# A two-helix minibinder against a cyanobacterial transposase

## The starting design and its site

The starting design is a 63-residue minibinder whose two helices lie against a mostly helical surface of the target, a transposase IS204/IS1001/IS1096/IS1165 DDE domain-containing protein from Cyanobacteriota. The target sequence may be just one domain of that protein. All structures and binding effects here are predicted by computation, not measured in a laboratory.

Target sequence: MLKQQPESMRAKVKEVSVDMWGGFKKVIREVFPNALIVIDRFHVMKLVNSSLNQLRLKLELKGLKNRCLLLKNYVDLTPEERSDLKLLLKASPCLSIAYELKEELRDIYESSTTVLMGMRRLKKWLNSALIVFGKTAQTLKHHLPDICHYFINRTTSGVMEGLNNRIKLILRQSYGFKNFEMMREKLLACLSL

Starting binder: DEEEKEEIAELLEKMLGTLIHIFFAIDDYFKENGVDEELYKEFDKFFSELIEKLEKKLKEVEE

On binder helix 1, Ile20, Phe23 and Phe24 gather around the target's Met119, with Ile20 and Phe24 also reaching its Pro145. Binder Asp27 forms a salt bridge with target Lys123. On helix 2, Ile51 rests against the target's Val115 and Met119, while Asp44 and Ser48 engage its Arg120.

Each trial makes replacements in the binder and is compared with the current lead, the best design so far.

## Helix 1 beside the target's His149

### Trial 1

Problem. What does Leu11Ile/His21Asp do to the starting design?

Solution. The pair is predicted to be beneficial, and the variant becomes the current lead. Position 11 has no lasting target contact with either side chain. His21 lies against the target's Pro145 and hydrogen-bonds to its Asp146, whereas Asp21 bonds to target His149. The new bond may outweigh both the lost contacts and the repulsion from Asp146, although an indirect contribution from Ile11 cannot be excluded.

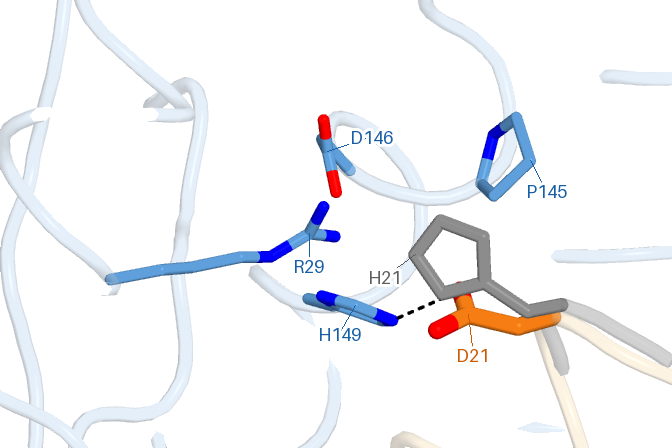
His21Asp near target Pro145, Asp146 and His149, with the old side chain gray, the new one orange and target residues blue. Here and below, any dashes link polar atoms that lie close in one sampled model; the discussion ignores those that don't recur across predictions.

## Helix 2 along the target's Val115 and Leu116

### Trial 2

Problem. How does the current lead respond to Tyr40Glu/Glu52Ser?

Solution. The variant is a poorer predicted binder and is set aside. Tyr40 hydrogen-bonds to the target's Lys123, but Glu40 makes no steady contact despite its complementary charge, perhaps for lack of reach. Glu52 lies against target Leu116, which the short Ser52 only grazes. The binder also shifts, and either loss could be responsible.

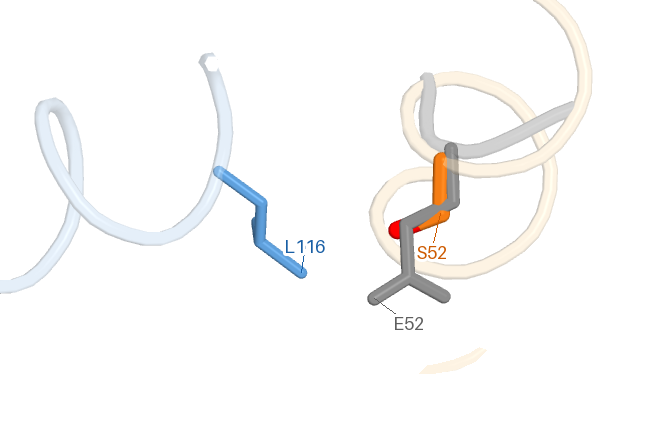
Glu52Ser beside target Leu116.

### Trial 3

Problem. What follows from Asp44Glu/Ile51Ser?

Solution. These replacements are predicted to be strongly deleterious. Glu44 keeps the salt bridge that Asp44 makes with target Arg120. Ile51, however, covers the target's Val115 and Met119, while Ser51 merely brushes Leu116, and the binder moves. Putting a small polar group on a hydrophobic patch is the likelier cause, though the longer Glu44 could also affect how the helix sits.

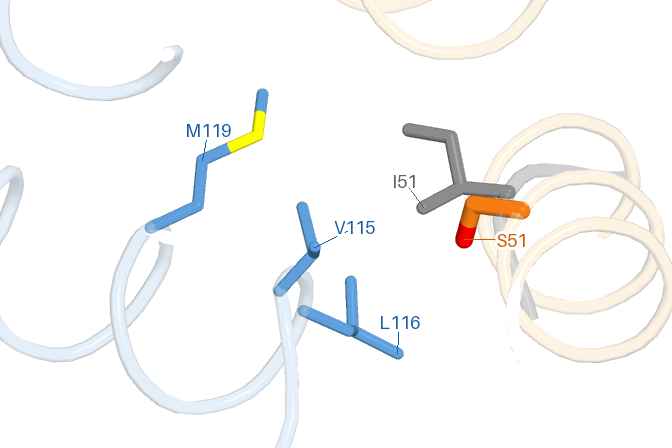
Ile51Ser among target Val115, Leu116 and Met119.

### Trial 4

Problem. Is Glu55Tyr/Leu58Arg a better or poorer predicted binder than the current lead?

Solution. It is a poorer predicted binder. Glu55 rests on the target's Thr114 and Val115 and hydrogen-bonds to the Val115 backbone. Tyr55 keeps the packing without that bond. Leu58 hardly reaches target Ile152, whereas Arg58 gains a hydrogen bond to Asn153, and the pose changes. One reading is that the new bond cannot make up for losing a carboxylate well placed against the target's backbone.

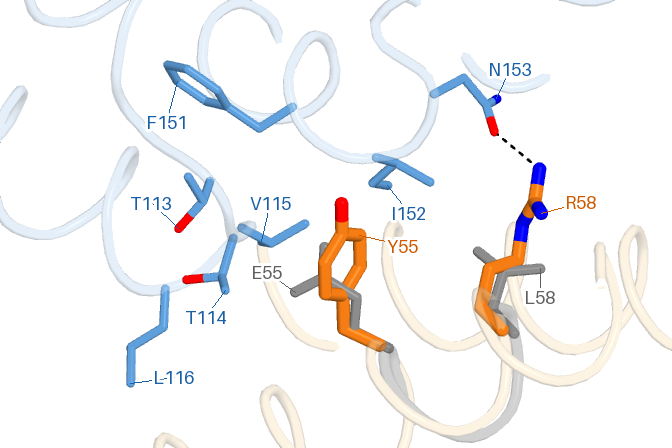
Glu55Tyr/Leu58Arg with target Thr114, Val115, Ile152 and Asn153.

## The edges of the interface

### Trial 5

Problem. What is the effect of Glu13Arg/Lys14Arg on helix 1?

Solution. The result is a better predicted binder, and both arginines are carried forward. In the lead entering this trial, Glu13 simply lies against the target's Ile152. Arg13 keeps that contact and adds a hydrogen bond to Asn153. At binder position 14, lysine's bond to the backbone of target Pro33 gives way to an arginine bond to Asn34. Arginine's length and hydrogen-bond donors plausibly suit these asparagines, but the two contributions cannot be separated.

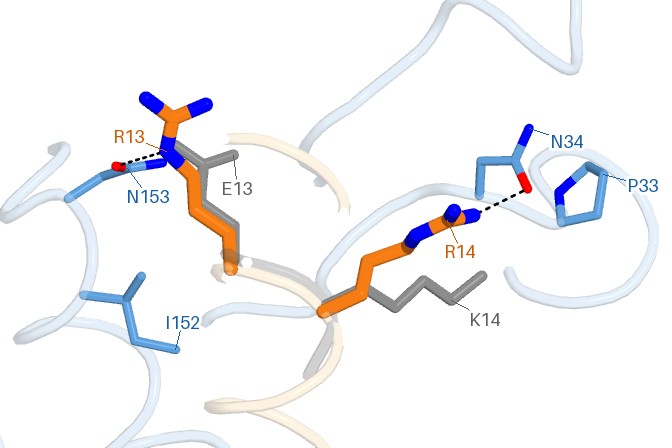
Glu13Arg/Lys14Arg with target Pro33, Asn34, Ile152 and Asn153.

### Trial 6

Problem. How does the design fare with Asp44Ser/Glu55Ile?

Solution. It is a much poorer predicted binder, with no reliable placement on the target, so its new contacts are unknown. Serine cannot reproduce Asp44's salt bridge with target Arg120, and isoleucine's side chain cannot accept the hydrogen bond that Glu55 takes from the target's Val115 backbone. Removing both polar attachments may leave helix 2 without enough to position it.

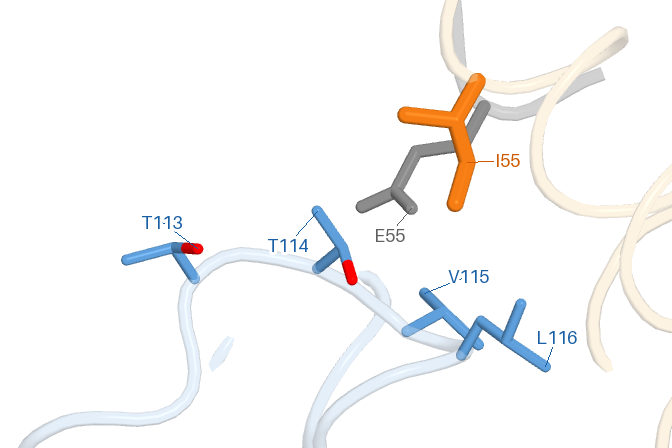
Glu55Ile near target Thr114 and Val115, with the variant laid onto the earlier design's pose.

### Trial 7

Problem. What happens with Tyr40Gln/Leu58Phe?

Solution. The combination is predicted to be deleterious. Gln40, like Glu40 before it, loses tyrosine's bond to target Lys123. Phe58 makes fuller contact with target Ile152 than leucine does, but binder Arg13 leaves Ile152 and Asn153 to lie against the target's Lys14. The ring may be crowding out its neighbor, so that added packing at one position costs contacts at another.

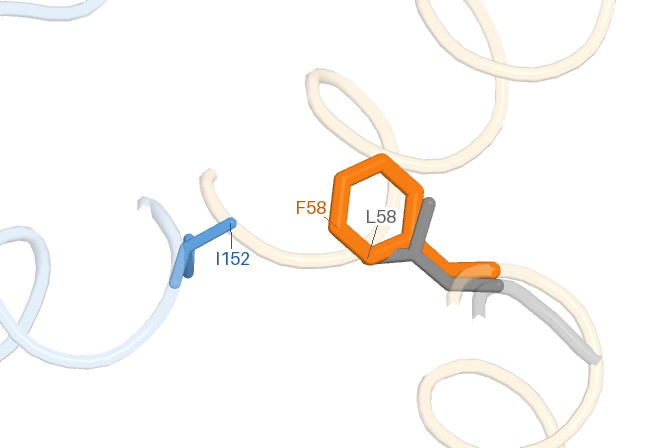
Leu58Phe beside target Ile152.

### Trial 8

Problem. What does Arg14Val/Phe23Leu do to the interface?

Solution. The change is predicted to be severely deleterious. Leu23 touches target Met119 as Phe23 does, but Val14 loses arginine's bond to Asn34 and only skims the target's Met160, Glu161 and Gly162. The binder repositions, separating its Ile20, Tyr40 and Ile51 from target Pro145, Lys123 and Met119, respectively. Binder Met15 now meets target Leu191, and binder Tyr29 and Phe43 meet target Phe177. These contacts apparently do not compensate, and either smaller side chain could have prompted the move.

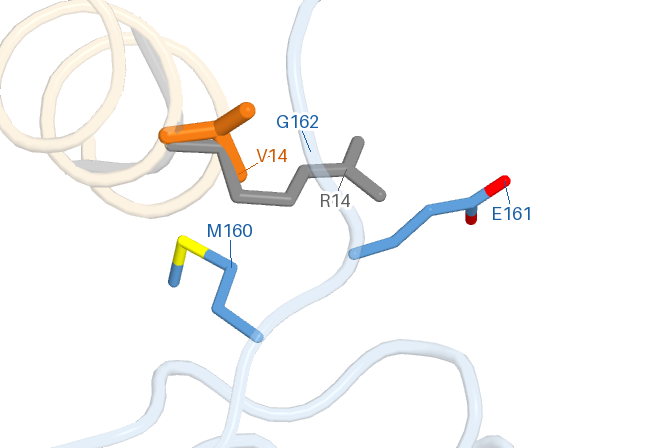
Arg14Val near target Met160, Glu161 and Gly162, with the old binder laid onto the new pose.

### Trial 9

Problem. How does Arg14Gln/Asp27Met compare with the current lead?

Solution. It is a far poorer predicted binder, and its position on the target is too uncertain to assign contacts. Arg14 had bonded to target Asn34, and Asp27 had paired with target Lys123. Glutamine can form hydrogen bonds but is shorter than arginine and uncharged, while methionine cannot form a salt bridge. Helix 1 may therefore lose its hold at two widely spaced points.

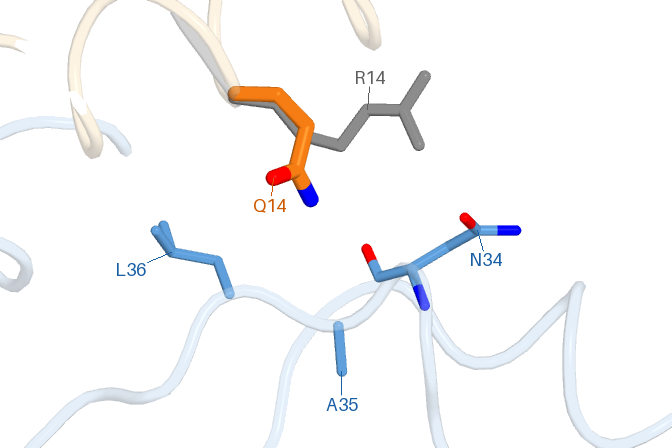
Arg14Gln near target Asn34, Ala35 and Leu36, with the variant laid onto the earlier design's pose.

### Trial 10

Problem. What is predicted for Leu16His/Glu55Ile?

Solution. The pair is predicted to be highly deleterious, and no dependable pose emerges. Leu16 offers a nonpolar surface to target Ile152, which the more polar histidine would probably match less well. Ile55 again removes the group that bonds to the target's Val115 backbone. Every variant lacking Glu55 has lost ground, which suggests that it matters, although each also carries a second replacement.

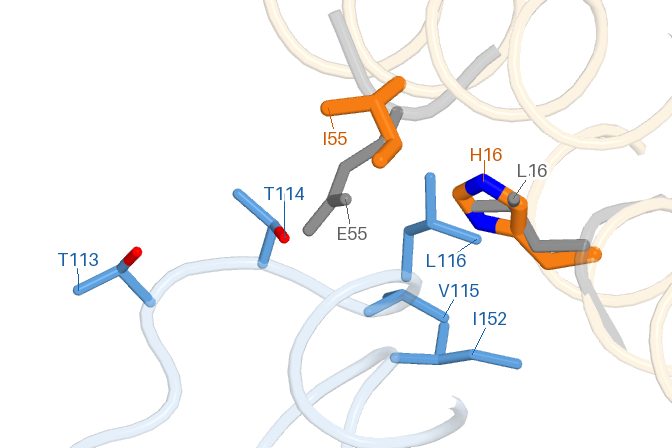
Leu16His/Glu55Ile with target Thr114, Val115 and Ile152.

## Around the target's Met119 and out to the rim

### Trial 11

Problem. What comes of Ile22Ala/Phe23Tyr?

Solution. These replacements are predicted to be beneficial, and both join the current lead. Neither isoleucine nor alanine at position 22 has a persistent target contact. Tyr23 retains phenylalanine's packing on target Met119 and adds a hydrogen bond to Lys123. An aromatic ring with a polar tip seems well suited to this boundary between hydrophobic and charged surface, though Ala22, which favors helix formation, may also help.

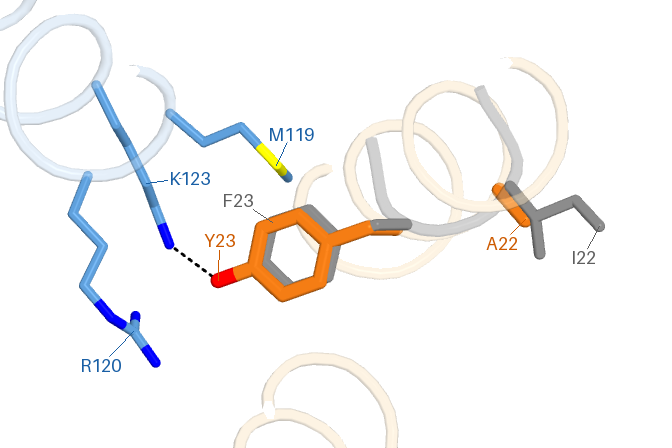
Ile22Ala/Phe23Tyr with target Met119, Arg120 and Lys123.

### Trial 12

Problem. How does this new lead respond to Arg14Gln/Glu49Asp?

Solution. It becomes a much poorer predicted binder, so the variant is dropped. Position 49 has no steady target contact before or after. In the current lead, Arg14 rests against target Asn34, whereas Gln14 makes only glancing contact with Asn34, Leu36 and Val159. The pose shifts, binder Glu10 leaves target Lys14, and binder Arg13 loses its bond to Asn153. Together with trials 8 and 9, this suggests that a long, positive side chain at position 14 helps seat helix 1.

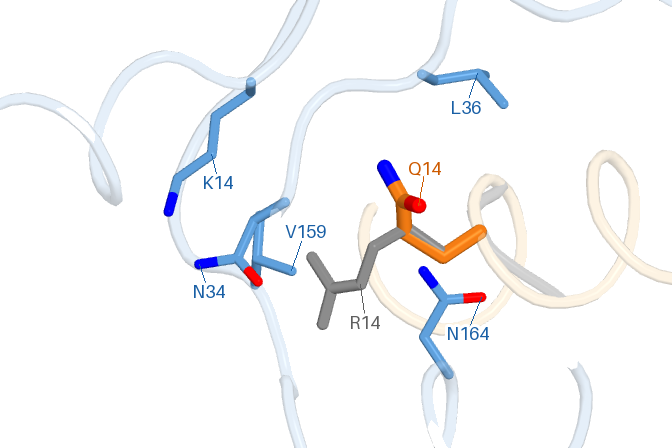
Arg14Gln near target Asn34, Leu36 and Val159, with the old binder laid onto the new pose.

### Trial 13

Problem. What is the effect of Phe30Tyr/Glu52Leu?

Solution. The effect is predicted to be strongly deleterious. Neither ring at position 30 makes lasting contact with the target, and Leu52 lies on target Leu116 just as Glu52 does. The contacts do not explain this result.

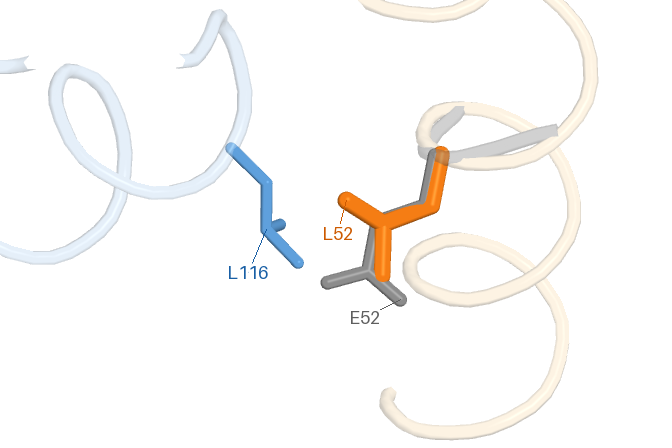
Glu52Leu beside target Leu116, with the old binder laid onto the new pose.

### Trial 14

Problem. How does Ser48Asn/Ile51Thr fare?

Solution. This variant is a poorer predicted binder. Asn48 preserves serine's contact with target Leu116 and its hydrogen bond to Arg120. Thr51 still touches target Val115 but no longer reaches Met119. Threonine is branched like isoleucine, yet smaller and more polar. As with serine in trial 3, incomplete coverage of the hydrophobic patch is the likely cost.

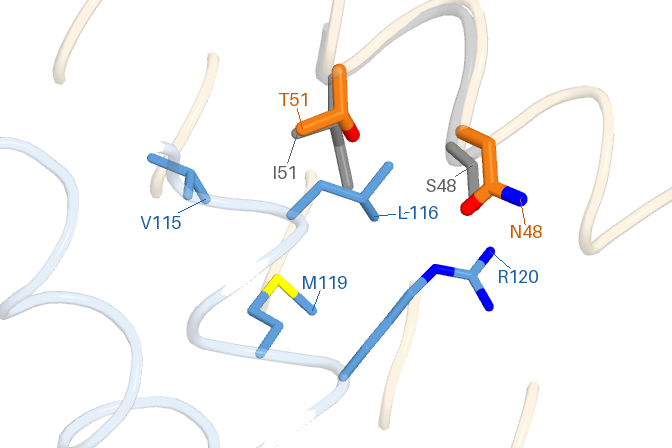
Ser48Asn/Ile51Thr with target Val115, Leu116, Met119 and Arg120.

### Trial 15

Problem. What does Asp21Asn/Phe24Tyr do?

Solution. The pair is predicted to be deleterious and is not kept. Asn21 retains the bond to target His149 and removes the like-charge approach to Asp146. Tyr24 keeps phenylalanine's packing on the target's Met119, Leu144, Pro145 and Cys148 and bonds to the Met119 backbone, but loses contact with Lys123. The hydroxyl may fit awkwardly in this largely nonpolar site, or neutral asparagine may be a weaker partner for His149.

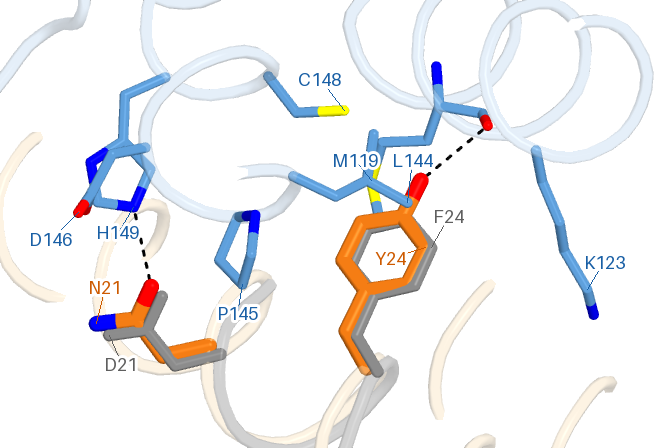
Asp21Asn/Phe24Tyr with target Met119, Lys123, Pro145, Asp146 and His149.

## The resulting complex

The best design overall comes from trial 11 and carries Leu11Ile/Glu13Arg/Lys14Arg/His21Asp/Ile22Ala/Phe23Tyr. It is a far better predicted binder than the starting design, with a confidently modelled interface.

Final binder: DEEEKEEIAEILRRMLGTLIDAYFAIDDYFKENGVDEELYKEFDKFFSELIEKLEKKLKEVEE

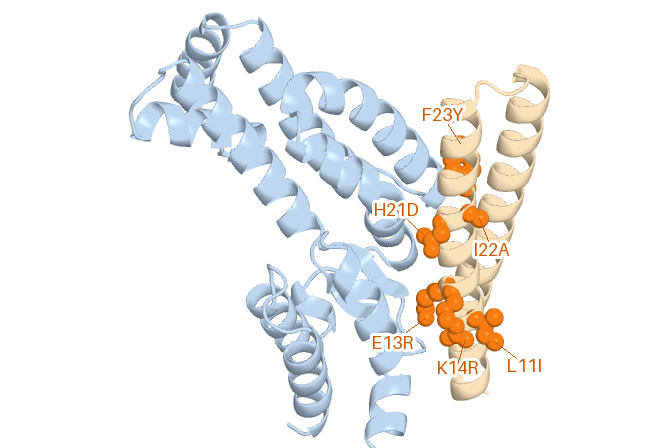
The whole final complex, with the target pale blue, the binder pale orange and side chains that differ from the start as orange spheres.

## What this target wants from a binder

The predictions favor a hydrophobic center, with binder Ile20, Phe24 and Ile51 covering the target surface around Val115, Met119 and Pro145, and Leu16 against its Ile152. Ile20 is never replaced, so its role is inferred from contacts alone. Since all replacements come in pairs, the other preferences are also inferences.

Around that center, the predictions favor well-placed polar groups. Binder Tyr23, Asp27 and Tyr40 meet target Lys123, and Asp44 and Ser48 meet Arg120. Binder Asp21 bonds to target His149, and Glu55 to the Val115 backbone. Arginines at positions 13 and 14 reach the target's Asn153 and Asn34.

The predictions weigh against small polar residues at binder position 51, shorter uncharged ones at 14, and giving up Tyr40 or the carboxylates at 27, 44 and 55. More tentatively, they discourage larger side chains at 58 and replacing Glu52. An added contact is favored only in some settings: variants with Arg58, Phe58 or Tyr24 each gain one, yet lose others and are poorer predicted binders.